The target is an AraC family transcriptional regulator from the Enterobacter cloacae complex.

Target sequence: MQIQAWIKANCASDISMQNLADMAGMSLRNFNRRFKNATDMSPLQYLLTARIELAMNMLQSTNLCIQEIANAVGYQDIAHFNRQFKHKTTVSPGDYRKTVRAKMFSA

Starting nanobody, numbered sequentially along its chain: QVQLVESGGGLVQSGDSLRLSCTASGRVSDIYYMGWYRQAPGKRRELVADIRNDGDIYYADSVKGRFTISRDNTKDTVYLQMNSLKPEDTAVYYCNALDEEKVKQYWGKGTQVTVSS

The two are predicted to dock like this:
């Protein structure tokens, strides 16, 4: 099983980089090097990106508040979630939700 | 185990500058980001600035142009230069770090910054 697919399927769970390296059957140093060569991202960057993508789906498909979504995708601190969300999407989670719902009504 | 020790807080007048520092000790793994949060009485804790291990920097809008964050990787230390301080900057400032290997956040005990008018 590719580690990339596993991260996407399990990104909300409690994951350490050592656990990923163990699953890949290699040392942490070798795992980090090979993962970055394959994806142009560190394993941590890949995990955090997957969490934000899951959050985007939940903002569109649920009425959970921003704090509940942040917790559900694996963030303990909402300010960190908001910063990462804006870094990946250029807008706040709240503004993102407004945008996707406005598109629903304008159709 | 990561311990974060802040220093540099104090009482200053409006318009003054302060420099906060925070040193990580006991660490054996890479730190993904280091940064500063603040909490004024009766308010939620807010992210002020952080800096990632690749150099990416964030500032809250309320501090852009006045505060500068920097990181010395040889000393595992983050600095916050706070210029043109305002009474609204009065808060307890907390150092924060994310351990890359364990994907775990650590917090300092906080240092008080008080800006009188």
């Amino acid at each position: 099983m590719q580690i990339q697919a596993w991260i996407k399927a399990n990104c909300a769970s409690d994951i350490s980089m050592q656990n990923l390296a163990d699953m890949a059957g290699m040392s942490l140093r070798n795992f980090n090097r090979r993962f970055k060569n394959a994806t142009d991202m560190s394993p941590l960057q890949y995990l955090l990106t997957a969490r934000i993508e899951l959050a985007m789906n939940m903002l569109q498909s649920t009425n959970l508040c921003i704090q509940e979504i942040a917790n559900a995708v694996g963030y303990q601190d909402i300010a960190h979630f908001n910063r990462q969300f804006k870094h990946k999407t250029t807008v706040s989670p709240g503004d993102y939700r407004k945008t996707v719902r406005a598109k629903m009504f304008s159709a | 185990q990561v311990q974060l020790v802040e220093s540099g807080g104090g009482l200053v007048q409006s318009g003054d500058s302060l420099r906060l520092s925070c040193t990580a000790s006991g660490r054996v793994s890479d730190i993904y980001y280091m940064g500063w949060y603040r909490q004024a009485p009766g308010k939620r804790r807010e992210l002020v600035a952080d800096i990632r291990n690749d150099g990416d920097i964030y500032y809250a809008d309320s501090v852009k142009g006045r505060f500068t964050i920097s990181r010395d990787n040889t000393k595992d230390t983050v600095y916050l230069q706070m210029n043109s301080l305002k009474p609204e900057d009065t808060a307890v400032y907390y150092c924060n770090a994310l351990d890359e290997e364990k994907v775990k956040q650590y917090w300092g005990k906080g240092t008080q910054v008080t800006v009188s008018s």

All structures and changes in binding here are computed predictions, not measurements.

The first design, D56E in the binder's CDR2, ranks about level with the start. The aspartate forms a salt bridge with target R83, whereas the longer glutamate only grazes target H87. That bridge seems dispensable here, and the starting sequence remains the working design.

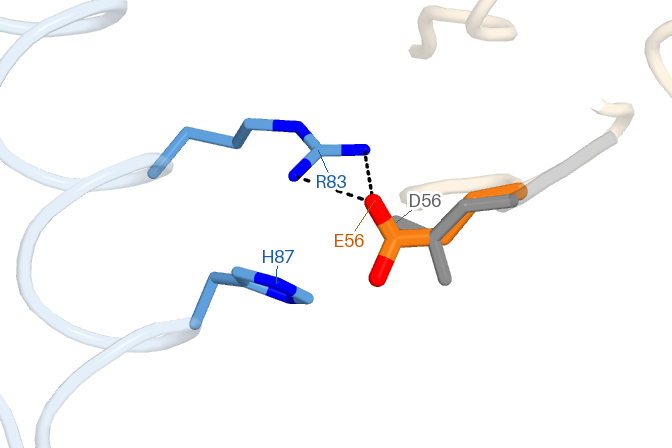
D56E beside target R83 and H87, with the old side chain in gray, the new one in orange and target residues in blue. The close-ups each come from a single predicted structure, whose polar contacts are dashed; the text follows the consensus of the predictions, so the two can differ.

E101S, in CDR3, gives a poorer predicted binder. The backbone hydrogen bond to target M17 survives, but serine loses the contact with target L28, probably because it is too short.

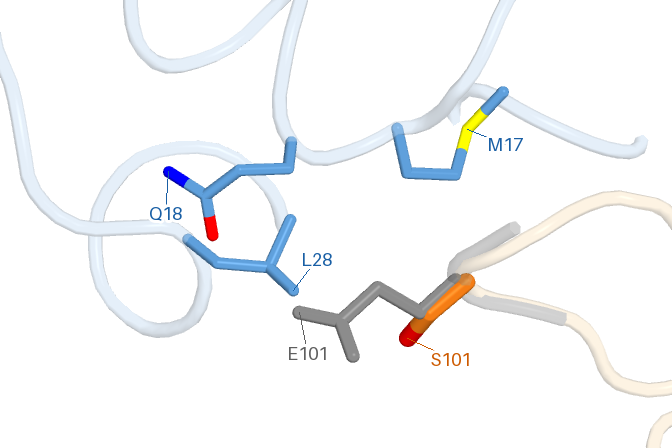
E101S with target M17, Q18 and L28.

With Y33R in CDR1, the design ranks far lower. The tyrosine rests against target H80, while the arginine variant cannot be placed reliably on the target. Repulsion from target R83 is a possible cause.

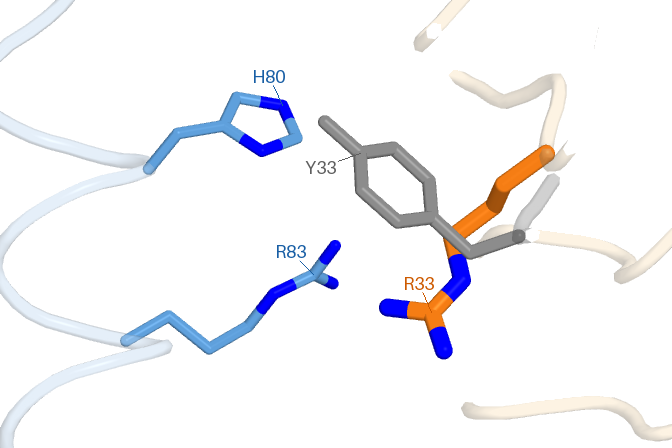
Y33R near target H80 and R83.

D50Y, in CDR2, is expected to reduce affinity sharply. The aspartate lies against target R83 and pairs with its charge, which a bulky, neutral tyrosine cannot do. No dependable binding arrangement emerges for the variant.

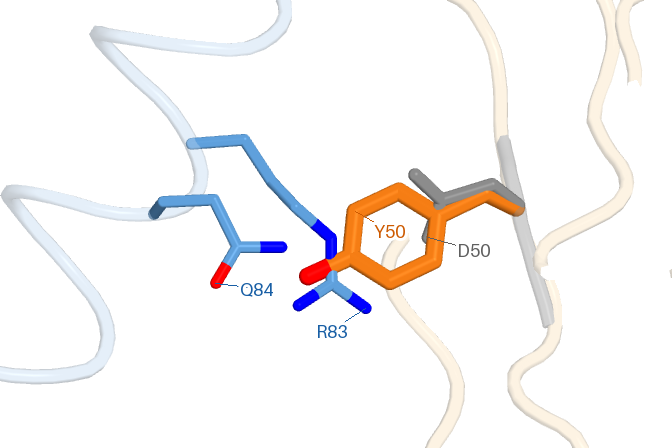
D50Y overlaid on the earlier design's pose, with target R83 and Q84.

Q105Y, in CDR3, makes the modelled interaction stronger. Glutamine only brushes target D77 and H80, whereas tyrosine sits against target Q76 and H80 and hydrogen-bonds to the latter. Binder Y33 also gains packing against target R83 and hydrogen bonds to R83 and Q84, so the benefit may extend beyond the new ring. This becomes the working design.

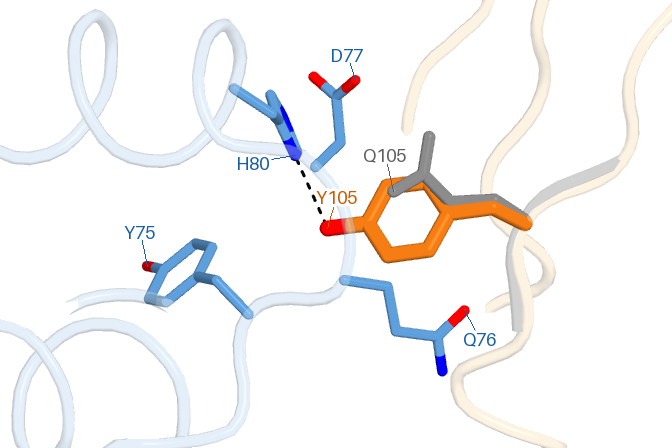
Q105Y among target Y75, Q76, D77 and H80.

The Y105F design is predicted to bind far more weakly. Phenylalanine still meets target H80 but loses the hydrogen bond and the contact with target Q76, and binder Y37 separates from target D77. Only a hydroxyl has been removed, suggesting that the ring alone is insufficient.

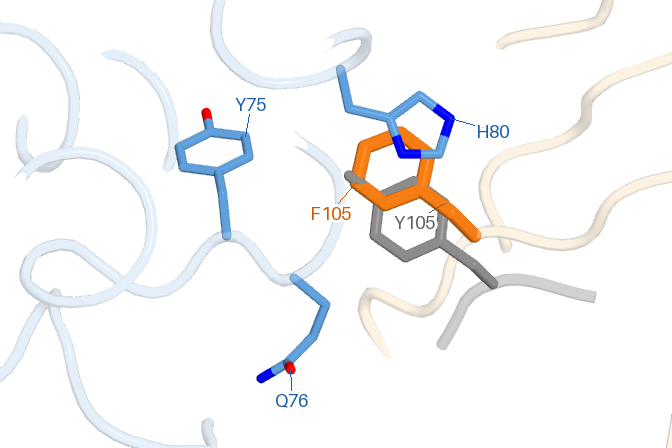
Y105F with target Y75, Q76 and H80.

Y33E yields a better predicted binder and is carried forward. Of the tyrosine's contacts with target H80, R83 and Q84, glutamate retains just a hydrogen bond to Q84. Around it, binder R52 gains a hydrogen bond to target Q84 and contact with target H87, and binder N96 bonds to target H80. Binder Y37 loses target D77, and binder D56 loses its bridge to target R83. An acid plausibly suits the surroundings of that arginine, although so much shifts that the cause is uncertain.

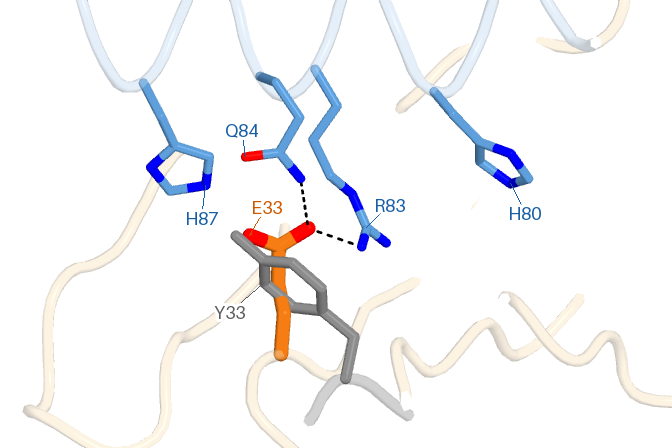
Y33E with target H80, R83, Q84 and H87.

Y32W, in CDR1, ranks lower than the working design. Tyrosine lies against target L44, Q45 and L48. Tryptophan loses L48, and binder L98 comes away from target L44, as though the larger ring fits this mostly nonpolar patch less well.

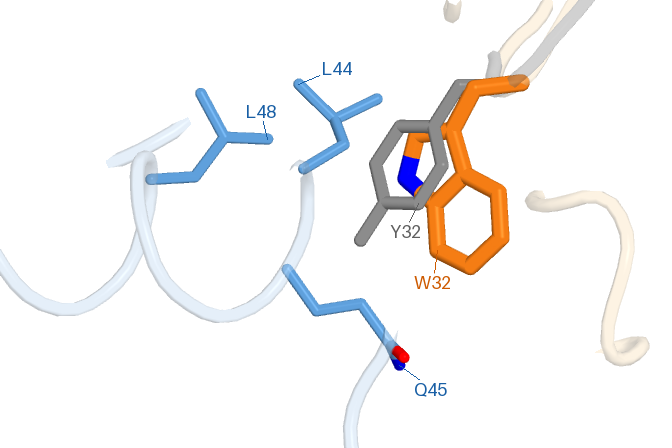
Y32W beside target L44, Q45 and L48.

The modelled interaction also gets weaker with Y32H. Histidine keeps only target L44, and its smaller, more polar ring appears unable to cover target Q45 and L48 as well.

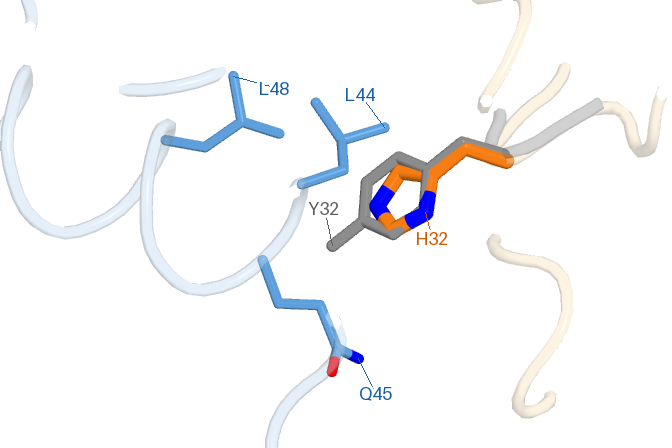
Y32H beside target L44, Q45 and L48.

Y105R makes a much poorer predicted binder. In the current working design, the tyrosine leans on target H80 and hydrogen-bonds to target Q84. Arginine both touches and bonds to H80 but gives up Q84, as does binder E33, and binder R52 leaves target H87. New links from binder Y37 to target H80 and binder D56 to target R83 apparently do not compensate.

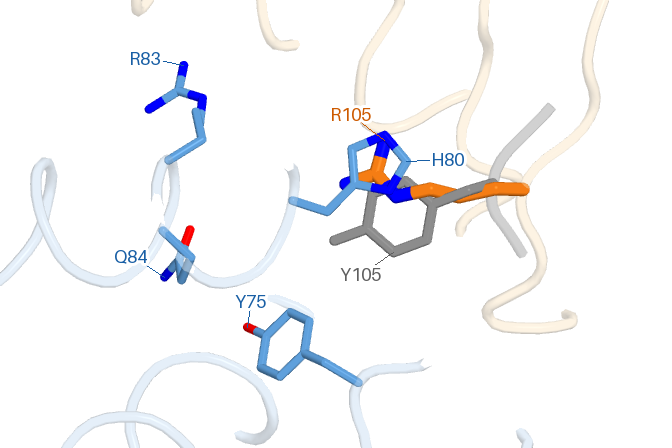
Y105R with target Y75, H80, R83 and Q84.

Y32R ranks far lower. The variant has no trustworthy placement, so its contacts cannot be read. A flexible, charged side chain is probably a poor replacement for a ring lying across target L44, Q45 and L48.

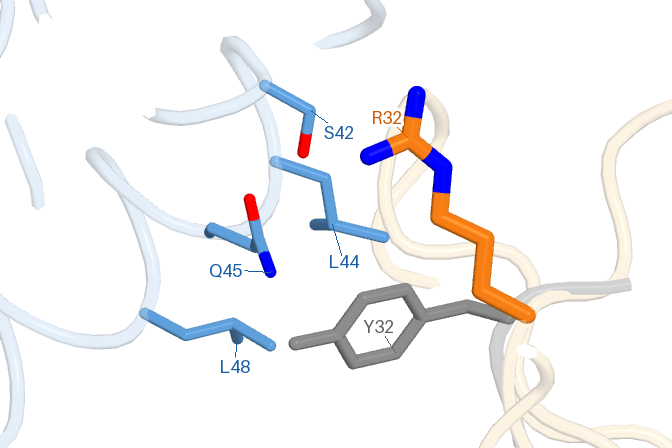
Y32R overlaid on the earlier design's pose, with target S42, L44, Q45 and L48.

Y58T, in CDR2, is expected to enhance affinity. The tyrosine hardly reaches target K86, while threonine hydrogen-bonds to target R83. Binder framework residue D61 also gains a salt bridge with target K86, perhaps because removing the ring allows a closer approach, although binder R52 gives up target Q84 and H87. The mutation joins Q105Y and Y33E in the working design.

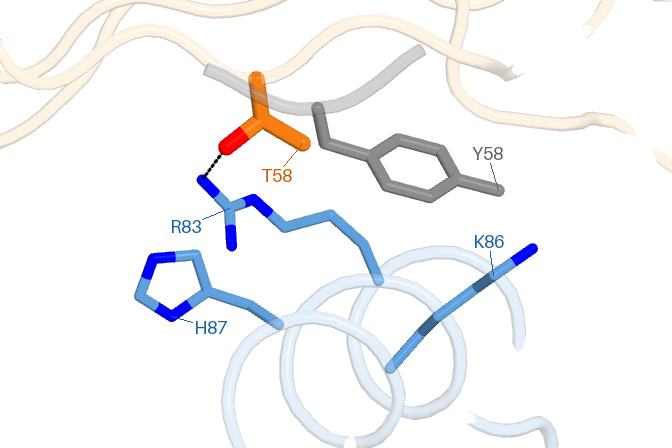
Y58T near target R83, K86 and H87.

With Y105N, the modelled interaction gets much weaker. Tyrosine now contacts target Y75 and H80 and bonds to target Q84. Asparagine touches and bonds to H80 alone, while binder N96 and W107 lose their contacts with that histidine. Taken with the other residues tried here, this suggests a need for both the ring and its polar tip.

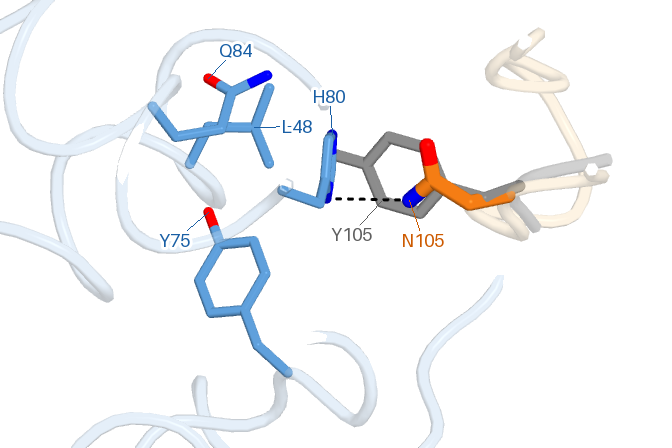
Y105N with target L48, Y75, H80 and Q84.

Y32W, repeated on the updated working design, is predicted to bind much more weakly. Again tryptophan keeps target L44 and Q45 but misses L48, and binder L98 loses target L44. This time binder Y37 also parts from target H80, and a new hydrogen bond and packing between binder R52 and target H87 do not rescue the design.

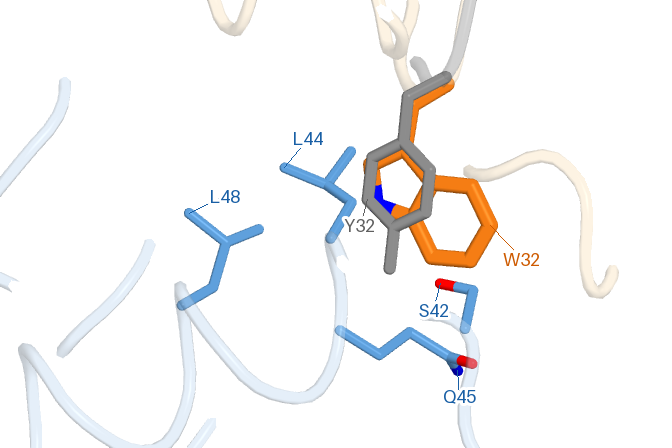
Y32W with target S42, L44, Q45 and L48.

E100R, in CDR3, ranks far lower. Both side chains touch target L44, so the local contact does not explain the result. Elsewhere, binder L98 leaves target L44, and the salt bridges from binder E33 to target R83 and binder D61 to target K86 disappear. The charge reversal may alter how the whole nanobody sits.

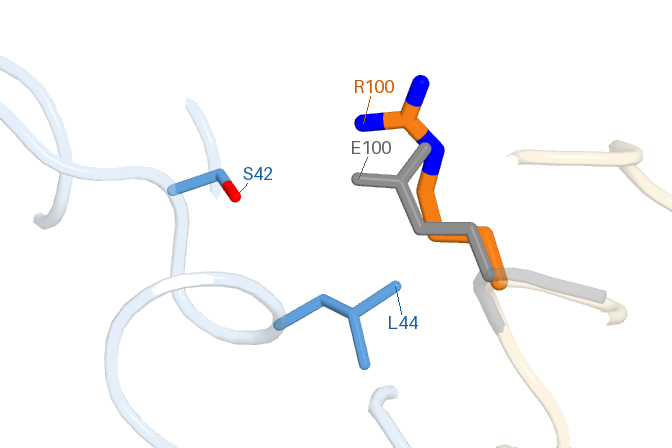
E100R near target S42 and L44.

E33D is expected to reduce affinity. Glutamate at this stage forms a salt bridge with target R83 and a hydrogen bond with target Q84, while aspartate merely skims Q84. Binder Y105 loses its own bond to Q84, and binder Y37 loses target H80. Since the charge is unchanged, reach seems to matter too.

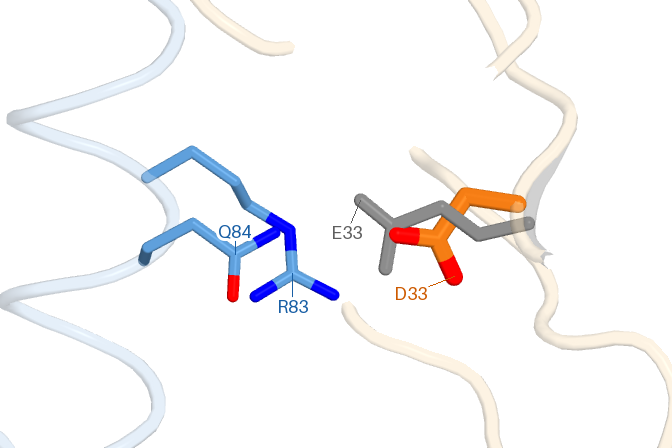
E33D with target R83 and Q84.

The D56G design is a far poorer predicted binder. The aspartate now hydrogen-bonds to target H87, whereas glycine makes no lasting contact. Binder R52 takes up H87, but binder Y37 loses target H80 and the bridge from binder D61 to target K86 breaks. Glutamate is tolerated here in the starting design, so the cost may come from removing the acid or loosening the loop.

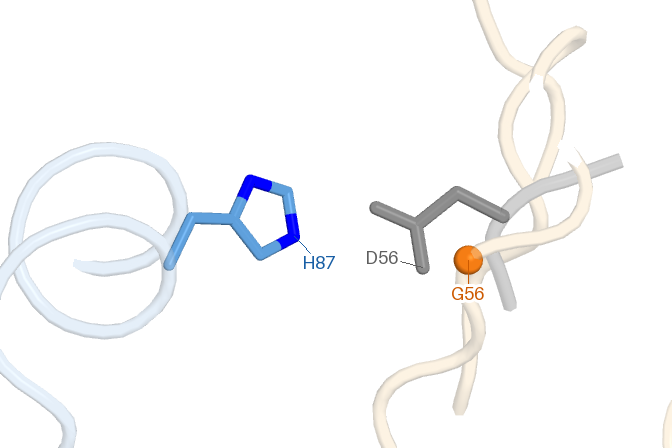
D56G beside target H87.

D50S weakens the modelled interaction. Serine still contacts target R83, but a neutral hydrogen bond replaces the salt bridge, and binder Y105 loses its bond to target Q84. Together with D50Y, this points to a preference for negative charge at this position.

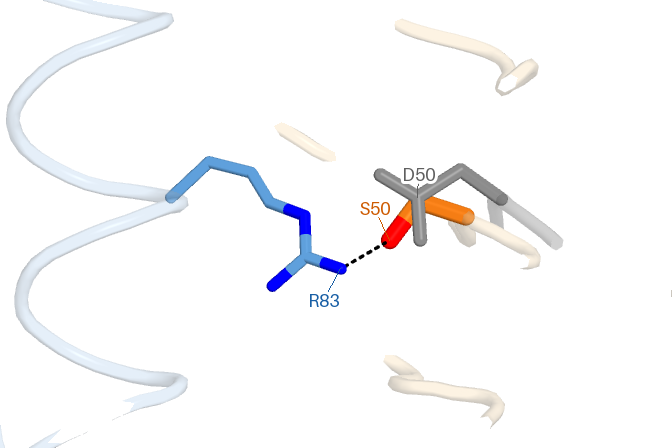
D50S beside target R83.

The best design overall carries Y33E, Y58T and Q105Y. It ranks far higher than the start, and its interface is predicted with confidence.

Final sequence: QVQLVESGGGLVQSGDSLRLSCTASGRVSDIYEMGWYRQAPGKRRELVADIRNDGDITYADSVKGRFTISRDNTKDTVYLQMNSLKPEDTAVYYCNALDEEKVKYYWGKGTQVTVSS

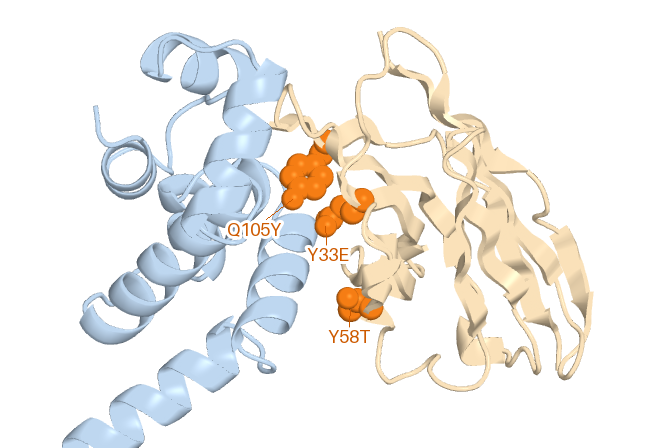
The whole final complex, with the target in pale blue, the binder in pale orange and the side chains changed by Y33E, Y58T and Q105Y as orange spheres.

The predictions favor a binder that offers acidic and polar side chains to the target helix bearing R83, Q84, K86 and H87. Target R83 is the hub, with salt bridges from binder E33 and D50, a hydrogen bond from binder T58, and packing from binder Y37 and L47. Position 33 does best with the length of glutamate, which also reaches target Q84. Farther along, binder D61 pairs with target K86 and binder D56 bonds to target H87.

They also favor tyrosine at binder positions 105 and 32. The first sets its ring against target Y75 and H80 and bonds to target Q84, while binder Y37, N96 and W107 help surround H80. The second covers target L44, Q45 and L48, with binder L98, E100 and V103 also gathered around L44. At binder position 101, the backbone bonds to target M17, and glutamate supplies a contact with target L28 that serine lacks.

The binder changes to avoid, on these predictions, are arginine at 32, 33, 100 or 105, other rings in place of those two tyrosines, a shorter acid at 33, and removal of the acids at 50, 56 or 101.